# Fitting a helical minibinder to a DUF4351 protein

How does a small protein hold on to a surface that is oily in the middle and charged at the edges? That was the problem posed by this DUF4351 domain-containing protein from Methylococcaceae. Its largely helical site offered aliphatic and aromatic side chains to bury, flanked by charges that needed either partners or water.

The target sequence was: MAKIAIDPKDRPRVKAECLRLLVTLRLDPARSRFISGFIDTYLCLRQEELQVFDHLIHTEFLPTEQEQAMELTTSWKEEGIQLGIQQGIEQGIEQGLKQGFHQGEYHALKRLLTRRFQTLPDEVLARIEAAPIEQLEQWLDNTLDAATLEDVFRSH

The 64-residue starting binder was: SLSPEELKRLRFQEKAPEGFGEAFREAWKEFKKKESSDESIKKFAKNVIESALDILDELEAEFA

In silico complex, binder last:
């Protein structure tokens, strides 16, 4: 009894009560969605907590409160999915461009080194594949003037 | 593409979650120190909603 009263397990009940208060305020749709977004962001329930939350809504809310709450919780799911898709697309494009540029620099260096120094040791191939792009650009420049493979990788 | 109202709404969510998060976390620390009851849960929920309304009013005044 006392552990339940003090336990953070009250998160689903707190969220349900916040949602009940919000729907009774009868705000315009834009303000309702804005405030419900705050509630959802800072009371993001785990799956176990969601089951408790859904049960509370269906058993303790008045029918009119349930209807309004369902509209807001459906909006949370739709907005979260849409935002996640948009962010994933933006991050994927940015990451793909960075990876493509690195792969291009790596391929150019590998081709140039192979033309000048023929077969490259596996250690060298692993080293250039793992290097950051700024390092690859420096070694590309060095390859133009290097006399030996070791000279390409020498710090100046 | 997103309308101007949708962009304004997304901007509020990005800006407001940061400020609201600090207020919510501090209120949650005070709530955790007390024995949980229906009254304490309702009072905390009321404080959260009132804080959210205050933040919304501040943001609307800033963008008015």
């Amino acid at each position: 009894m006392a552990k339940i009263a003090i336990d953070p397990k009250d998160r689903p009940r707190v969220k349900a009560e916040c949602l009940r208060l919000l729907v009774t305020l009868r705000l315009d749709p834009a303000r309702s969605r804005f405030i419900s977004g705050f509630i959802d962001t800072y009371l993001c329930l785990r799956q176990e907590e969601l089951q408790v939350f859904d049960h509370l809504i269906h058993t303790e809310f008045l029918p009119t409160e349930q209807e309004q709450a369902m509209e807001l919780t459906t909006s949370w799911k739709e907005e979260g999915i849409q935002l996640g898709i948009q962010q994933g697309i933006e991050q994927g494009i940015e990451q793909g461009l960075k990876q493509g540029f690195h792969q291009g620099e790596y391929h150019a260096l590998k081709r140039l080194l192979t033309r000048r120094f023929q077969t490259l040791p596996d250690e060298v191939l692993a080293r250039i594949e793992a290097a950051p792009i700024e390092q690859l650009e420096q070694w590309l420049d060095n390859t133009l003037d290097a006399a030996t493979l070791e000279d390409v990788f020498r710090s100046h | 593409s997103l309308s101007p109202e949708e962009l304004k709404r997304l901007r509020f969510q990005e800006k407001a979650p940061e400020g609201f998060g600090e207020a919510f976390r501090e209120a949650w620390k005070e709530f955790k120190k007390k024995e949980s009851s229906d009254e304490s849960i309702k009072k905390f929920a009321k404080n959260v909603i009132e804080s959210a309304l205050d933040i919304l009013d501040e943001l609307e005044a800033e963008f008015a």

All the structures here were modeled, so every effect on binding is a prediction rather than a measurement.

At the start, the binder's first helix lay against target Phe34, Phe38 and Tyr42. Its second ran from target Val14 and Cys18 to Ile35, ending in a salt bridge between binder Glu60 and target Arg31. Each step mutated the binder and was compared with the parent sequence, the best design up to that point.

## Q13A

With Q13A, computed binding held steady, and the parent sequence stayed. Neither glutamine nor alanine made lasting contact with the target from this first-helix position, so trimming the amide apparently cost nothing.

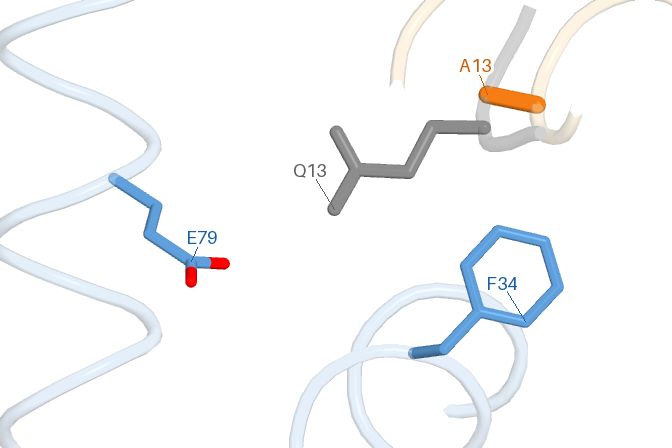
Q13A is shown with target Phe34 and Glu79, with the old side chain gray, the new one orange and target residues blue. The close-ups each come from a single predicted structure, whose polar contacts are dashed; only those that persist from model to model count as bonds in the text.

## F20M/K46M

F20M/K46M left computed binding about level and was not adopted. Binder Phe20 had rested on target Phe38 and Tyr42, whereas methionine kept only Phe38. On the second helix, Met46 settled against target Leu21, which lysine had merely grazed, and binder Ile41 reached target Glu17. Gains and losses may have canceled.

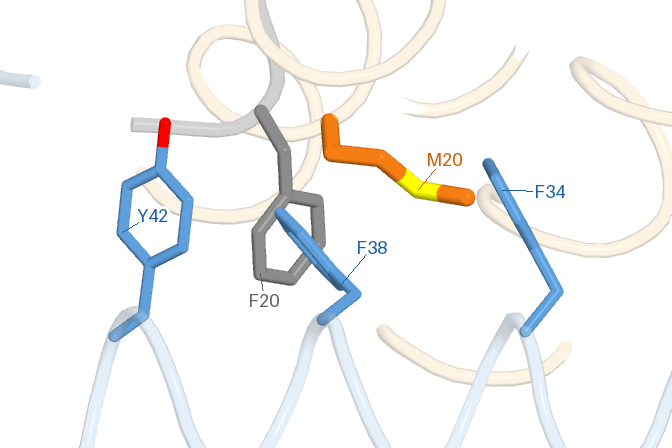
F20M is shown with target Phe34, Phe38 and Tyr42.

## I55V

Computed binding went up with I55V, which entered the parent sequence. Neither isoleucine nor valine touched the target consistently from this second-helix position, so the contacts did not explain the gain.

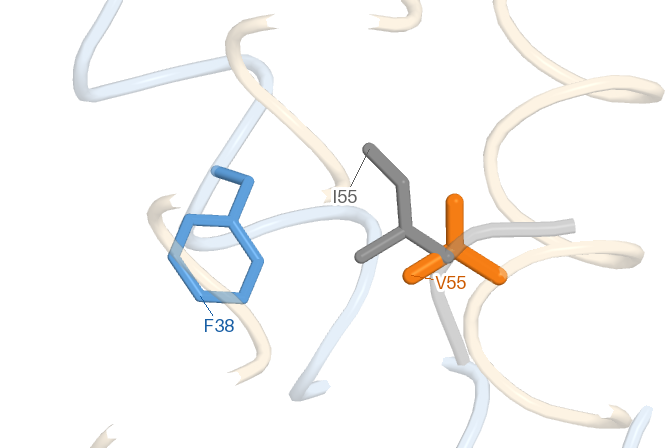
I55V is shown with target Phe38.

## A16L/G21I

A16L/G21I sent computed binding down and was discarded. The model could not place this variant reliably. In the parent sequence, Ala16 had no persistent contact and Gly21 just brushed target Tyr42. Enlarging both small residues may have crowded the first helix.

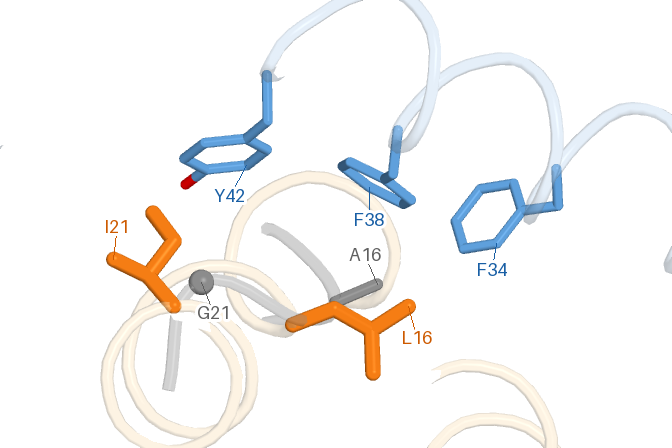
A16L/G21I is shown with target Phe34, Phe38 and Tyr42, the variant laid onto the earlier design's pose.

## I49M

On I49M, computed binding went down, so isoleucine stayed. Binder Ile49 had nestled among target Cys18, Leu21 and Ile39. Methionine kept those and added Leu22 and Ile35, while binder Val55 met target Phe38. So more contact was no guarantee of a gain; perhaps this hydrophobic pocket preferred a compact, branched side chain to a long, flexible one.

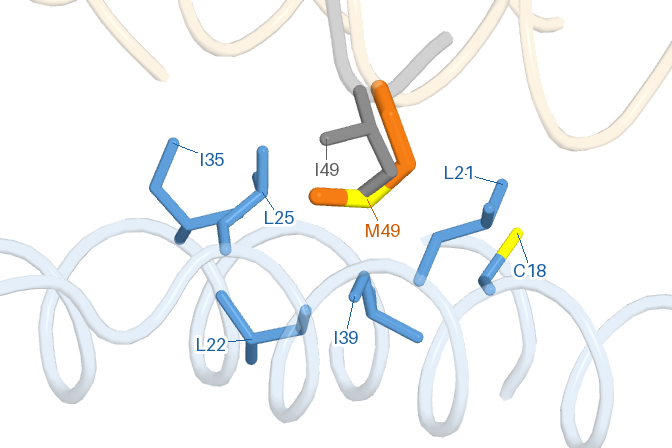
I49M is shown with target Cys18, Leu21, Leu22, Ile35 and Ile39.

## F20Y/I49Y

Computed binding went down sharply for F20Y/I49Y, and the pair was dropped. No dependable pose emerged. One mutation added a hydroxyl beside target Phe38 and Tyr42; the other brought a large, polar-tipped ring to the pocket at target Cys18, Leu21 and Ile39. Either could have disrupted the packing.

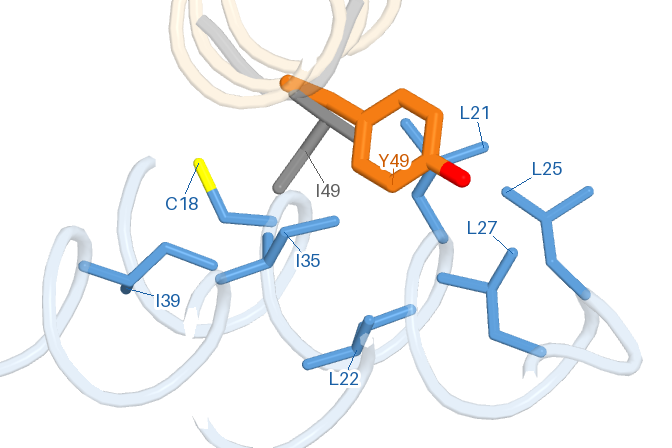
I49Y is shown with target Cys18, Leu21, Ile39 and their neighbors.

## I41M/K46A

I41M/K46A made little difference to computed binding and was not kept. Binder Met41 preserved isoleucine's contacts with target Arg13 and Val14 and added Asp10, while binder Phe24 gained target Ile6. Ala46, like lysine, only skimmed target Leu21. This end of the second helix seemed to have some latitude.

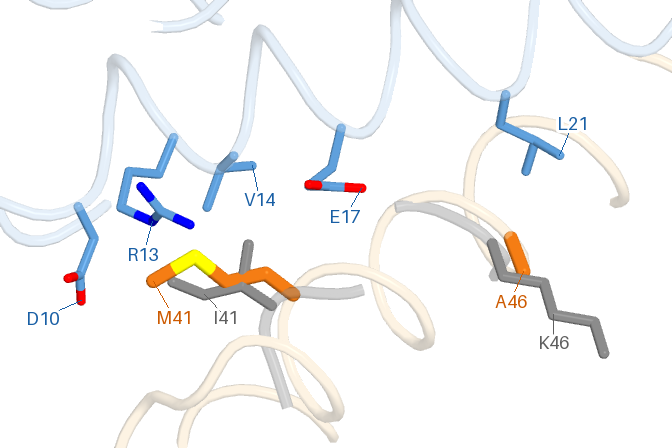
I41M/K46A is shown with target Asp10, Arg13, Val14, Glu17 and Leu21.

## F31W/L53G

After F31W/L53G, computed binding went far down, and the parent sequence stood. The variant's placement was uncertain. Binder Phe31 had scarcely reached target Asp10, while Leu53 had covered target Ile35. Glycine removes such cover and tends to destabilize helices, though the bulkier tryptophan may also have contributed.

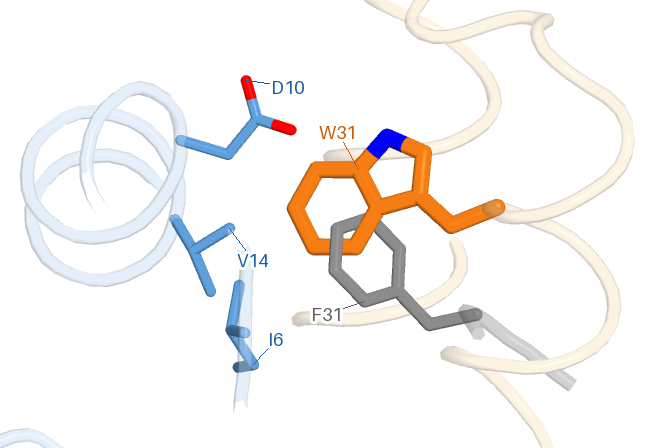
F31W is shown with target Ile6, Asp10 and Val14.

## D38S/A45F

D38S/A45F drove computed binding steeply down and was rejected. It gave no trustworthy complex. Binder Asp38 had formed a salt bridge with target Arg13, and Ala45 had sat against target Glu17 and Cys18. Losing the charge, forcing a ring into a methyl group's space, or both could explain the fall.

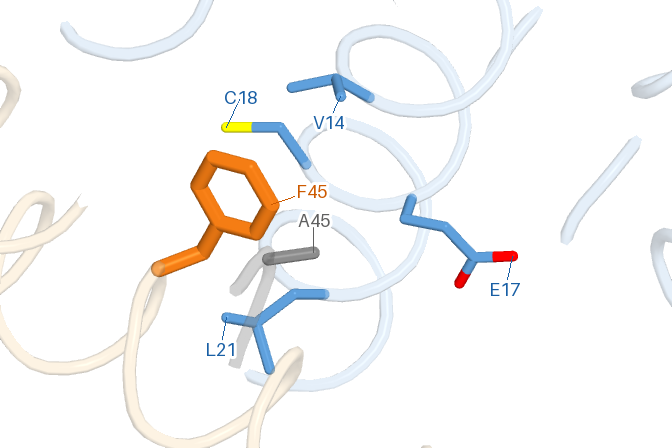
A45F is shown with target Val14, Glu17, Cys18 and Leu21.

## F20M/G21V

Computed binding went down with F20M/G21V, which was set aside. The binder shifted: Met20 traded target Tyr42 for Phe34 while keeping Phe38, and Val21 lightly touched target Ala2, Ile4, Phe38 and Tyr42. New contacts elsewhere, including a hydrogen bond from binder Trp28 to the target's Ala5 backbone, did not compensate. Since Met20 had been tolerated earlier, bulk at position 21 was the likelier cause, though it was never tested alone.

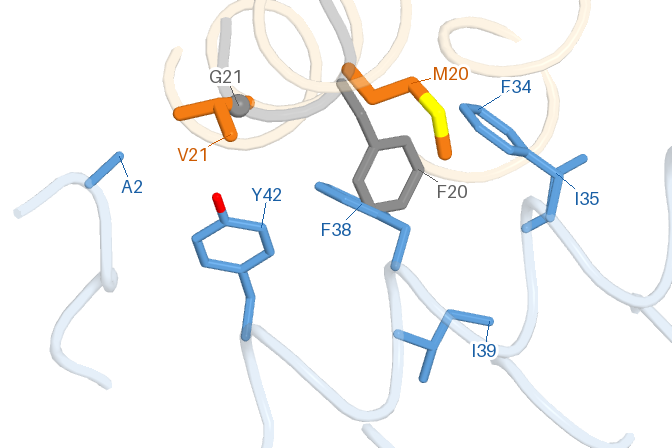
F20M/G21V is shown with target Ala2, Phe34, Phe38 and Tyr42.

## I41L/K46R

For I41L/K46R, computed binding went down, leaving the parent sequence in place. The pose was too uncertain to read. Leucine might have fitted target Arg13 and Val14 less well than isoleucine or methionine, or arginine might have been awkward beside target Leu21.

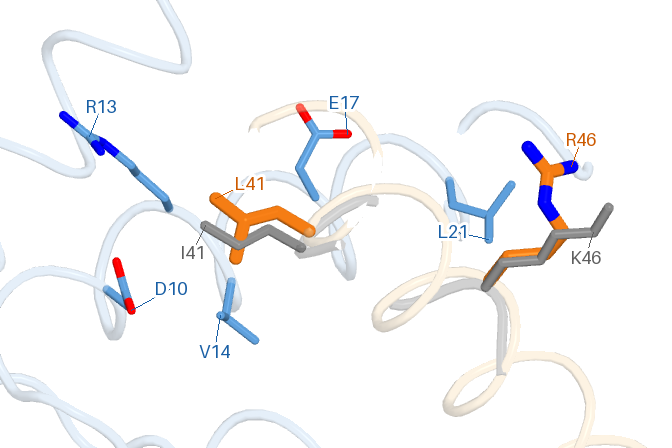
I41L/K46R is shown with target Arg13, Val14, Glu17 and Leu21.

## I49V

I49V took computed binding down, and isoleucine again stayed. Valine still met target Cys18 and Leu21 but lost Ile39, and the binder moved. Taken with the methionine result, this suggested that the pocket needed both isoleucine's reach and its shape.

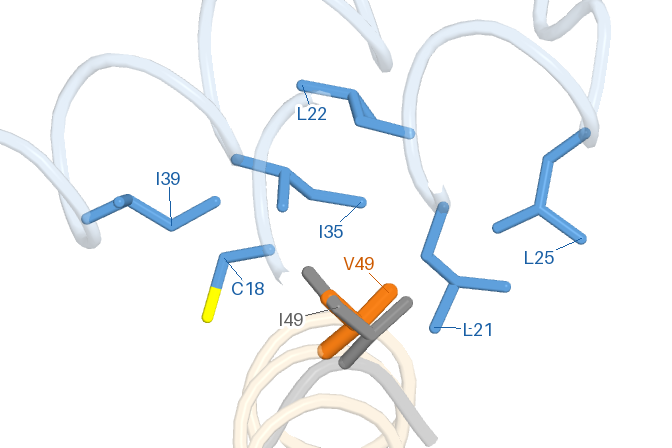
I49V is shown with target Cys18, Leu21, Ile39 and their neighbors.

## A16S/F24R/R25K/L53K

With A16S/F24R/R25K/L53K, computed binding went down heavily, and none was retained. No convincing arrangement was found. Binder Ala16 and Arg25 had lacked stable contacts, but Phe24 had leaned on target Tyr42 and Leu43, and Leu53 on Ile35. Putting charges on those hydrophobic patches was a plausible cause, though the mutations could not be separated.

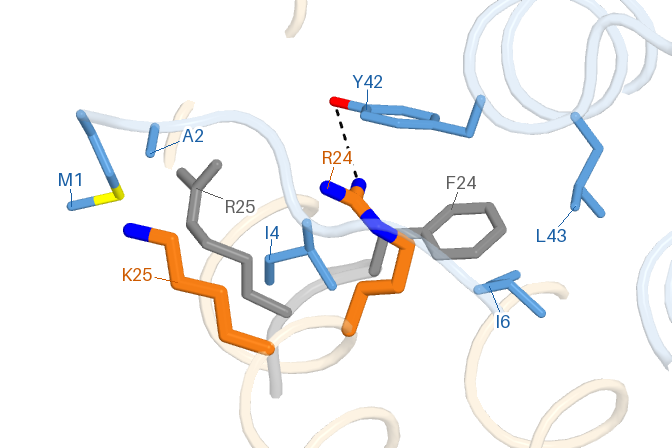
F24R/R25K is shown with target Ile4, Ile6, Tyr42 and Leu43.

## E22F/V48I

Computed binding went far up with E22F/V48I, and both joined the parent sequence. Binder Ile48 rested on target Cys18 as valine had, perhaps more snugly with its extra carbon. Phe22, like the glutamate before it, had no consistent partner. Elsewhere, binder Phe24 gained target Ile6, and Trp28 hydrogen-bonded to the target's Ala5 backbone. Both contacts had also appeared in variants that were no better, so they could not fully explain the gain, and neither mutation could claim it alone.

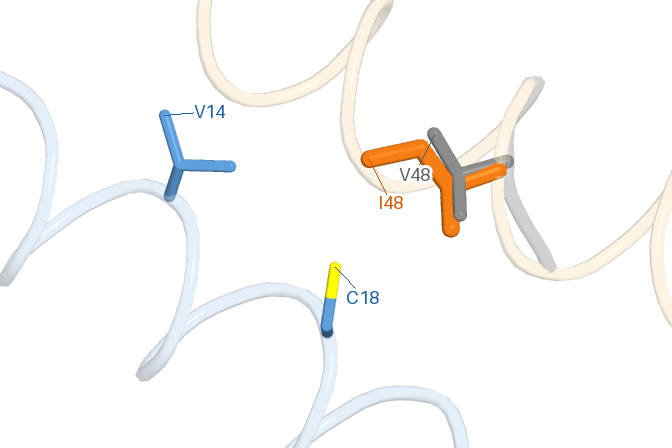
V48I is shown with target Val14 and Cys18.

## L10K/E14L

L10K/E14L brought computed binding down and was left behind. Neither first-helix position held a regular contact before or after, although binder Trp28 picked up target Ile6. The contacts offered no explanation.

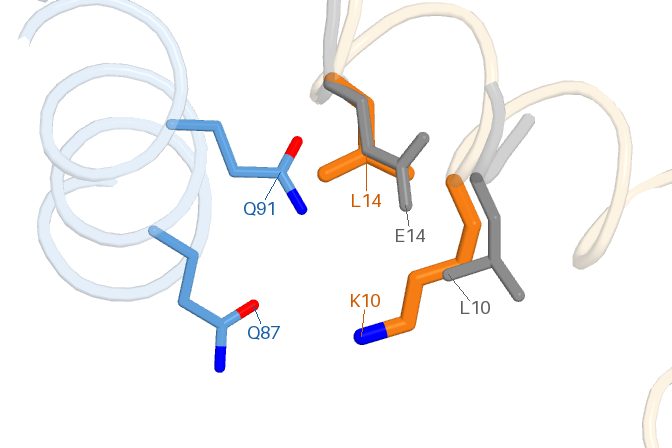
L10K/E14L is shown with target Gln87 and Gln91, the old binder laid onto the new pose.

## Q13N/E14L/P17G/R25A

Computed binding went up for Q13N/E14L/P17G/R25A, making this the parent sequence. The first helix now met the target's glycine-rich helix. Binder Asn13, where glutamine had been free, touched target Ile85 as well as Phe34, and Leu14 newly brushed target Gly88 and Gln91. Gly17 gave up proline's contact with target Phe38 and grazed Ile89. Ala25 exchanged arginine's backbone hydrogen bond to target Ala2 and packing on Ile4 for Leu97.

Binder Phe22 also found target Gln99, while Phe24 lost Leu43. Smaller side chains may have let the helices approach, but the credit belonged to the set.

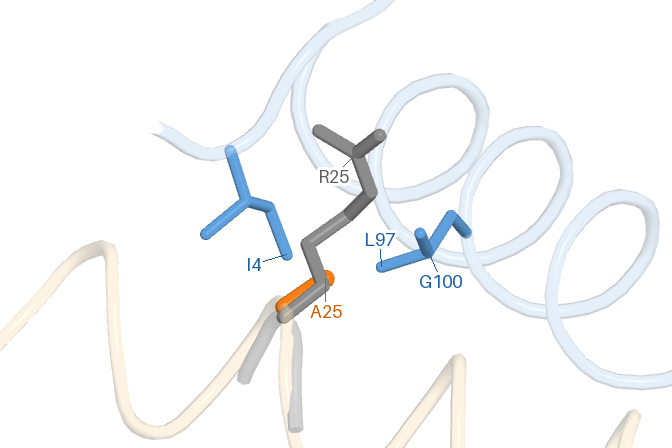
R25A is shown with target Ile4, Leu97 and Gly100, the old binder laid onto the new pose.

## F20M

F20M alone left computed binding essentially unchanged, so phenylalanine stayed. Methionine covered target Phe38 as the ring had, although binder Trp28 lost its hydrogen bond to target Ala5. Hydrophobic cover apparently mattered more here than aromaticity.

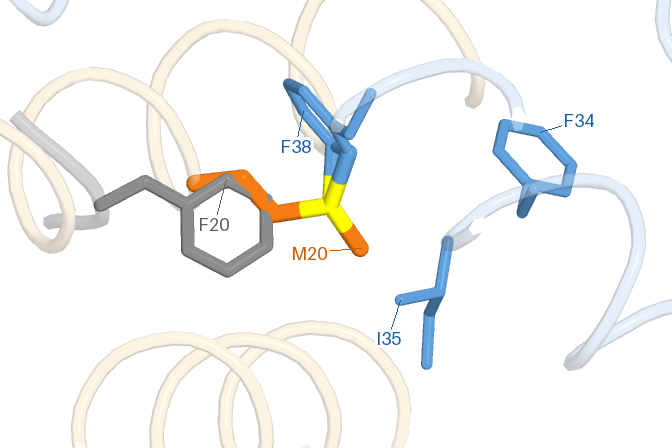
F20M is shown with target Phe34, Ile35 and Phe38.

## The final design and what the target wants

The best design carried Q13N/E14L/P17G/E22F/R25A/V48I/I55V, and its computed binding was far above the start's, with a confidently modeled interface.

Its sequence was: SLSPEELKRLRFNLKAGEGFGFAFAEAWKEFKKKESSDESIKKFAKNIIESALDVLDELEAEFA

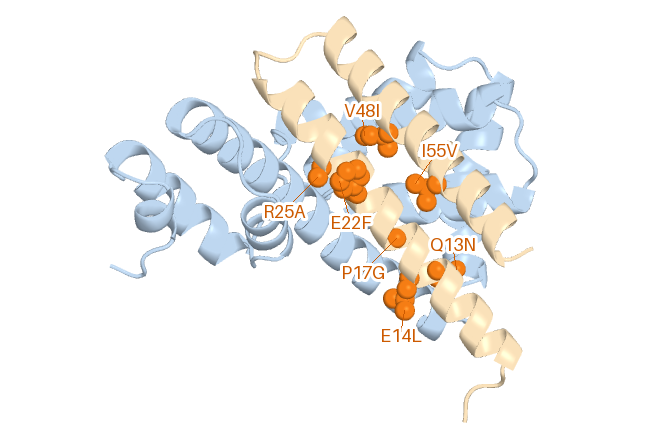
The whole final complex is shown with the target pale blue, the binder pale orange and side chains that differ from the start as orange spheres.

The predictions favored a closely fitted hydrophobic core. On the binder's second helix, that meant a small Ala45 and branched Ile48 and Ile49 around target Cys18, isoleucine or methionine at 41 on Val14, and Leu53 and Leu56 over Ile35. On the first, it meant Phe12 on target Phe34, phenylalanine or methionine at 20 on Phe38, and Phe24 and Trp28 against the target's N-terminal segment. As a group, small residues at 13, 17 and 25 with Leu14 and Phe22 suited the glycine-rich helix.

At the rim, the favored model paired binder Asp38 with target Arg13, and Asp57 and Glu60 with Arg31, while Ser36 hydrogen-bonded to target Lys9 and Asp10.

The clearest thing to avoid was replacing Ile49 with a longer or shorter side chain. Less certainly, because these mutations came in combinations, the predictions disfavored bulk at 21 or 45, charge at 24 or 53, and glycine at 53. Throughout, fit appeared to matter more than sheer amount of contact.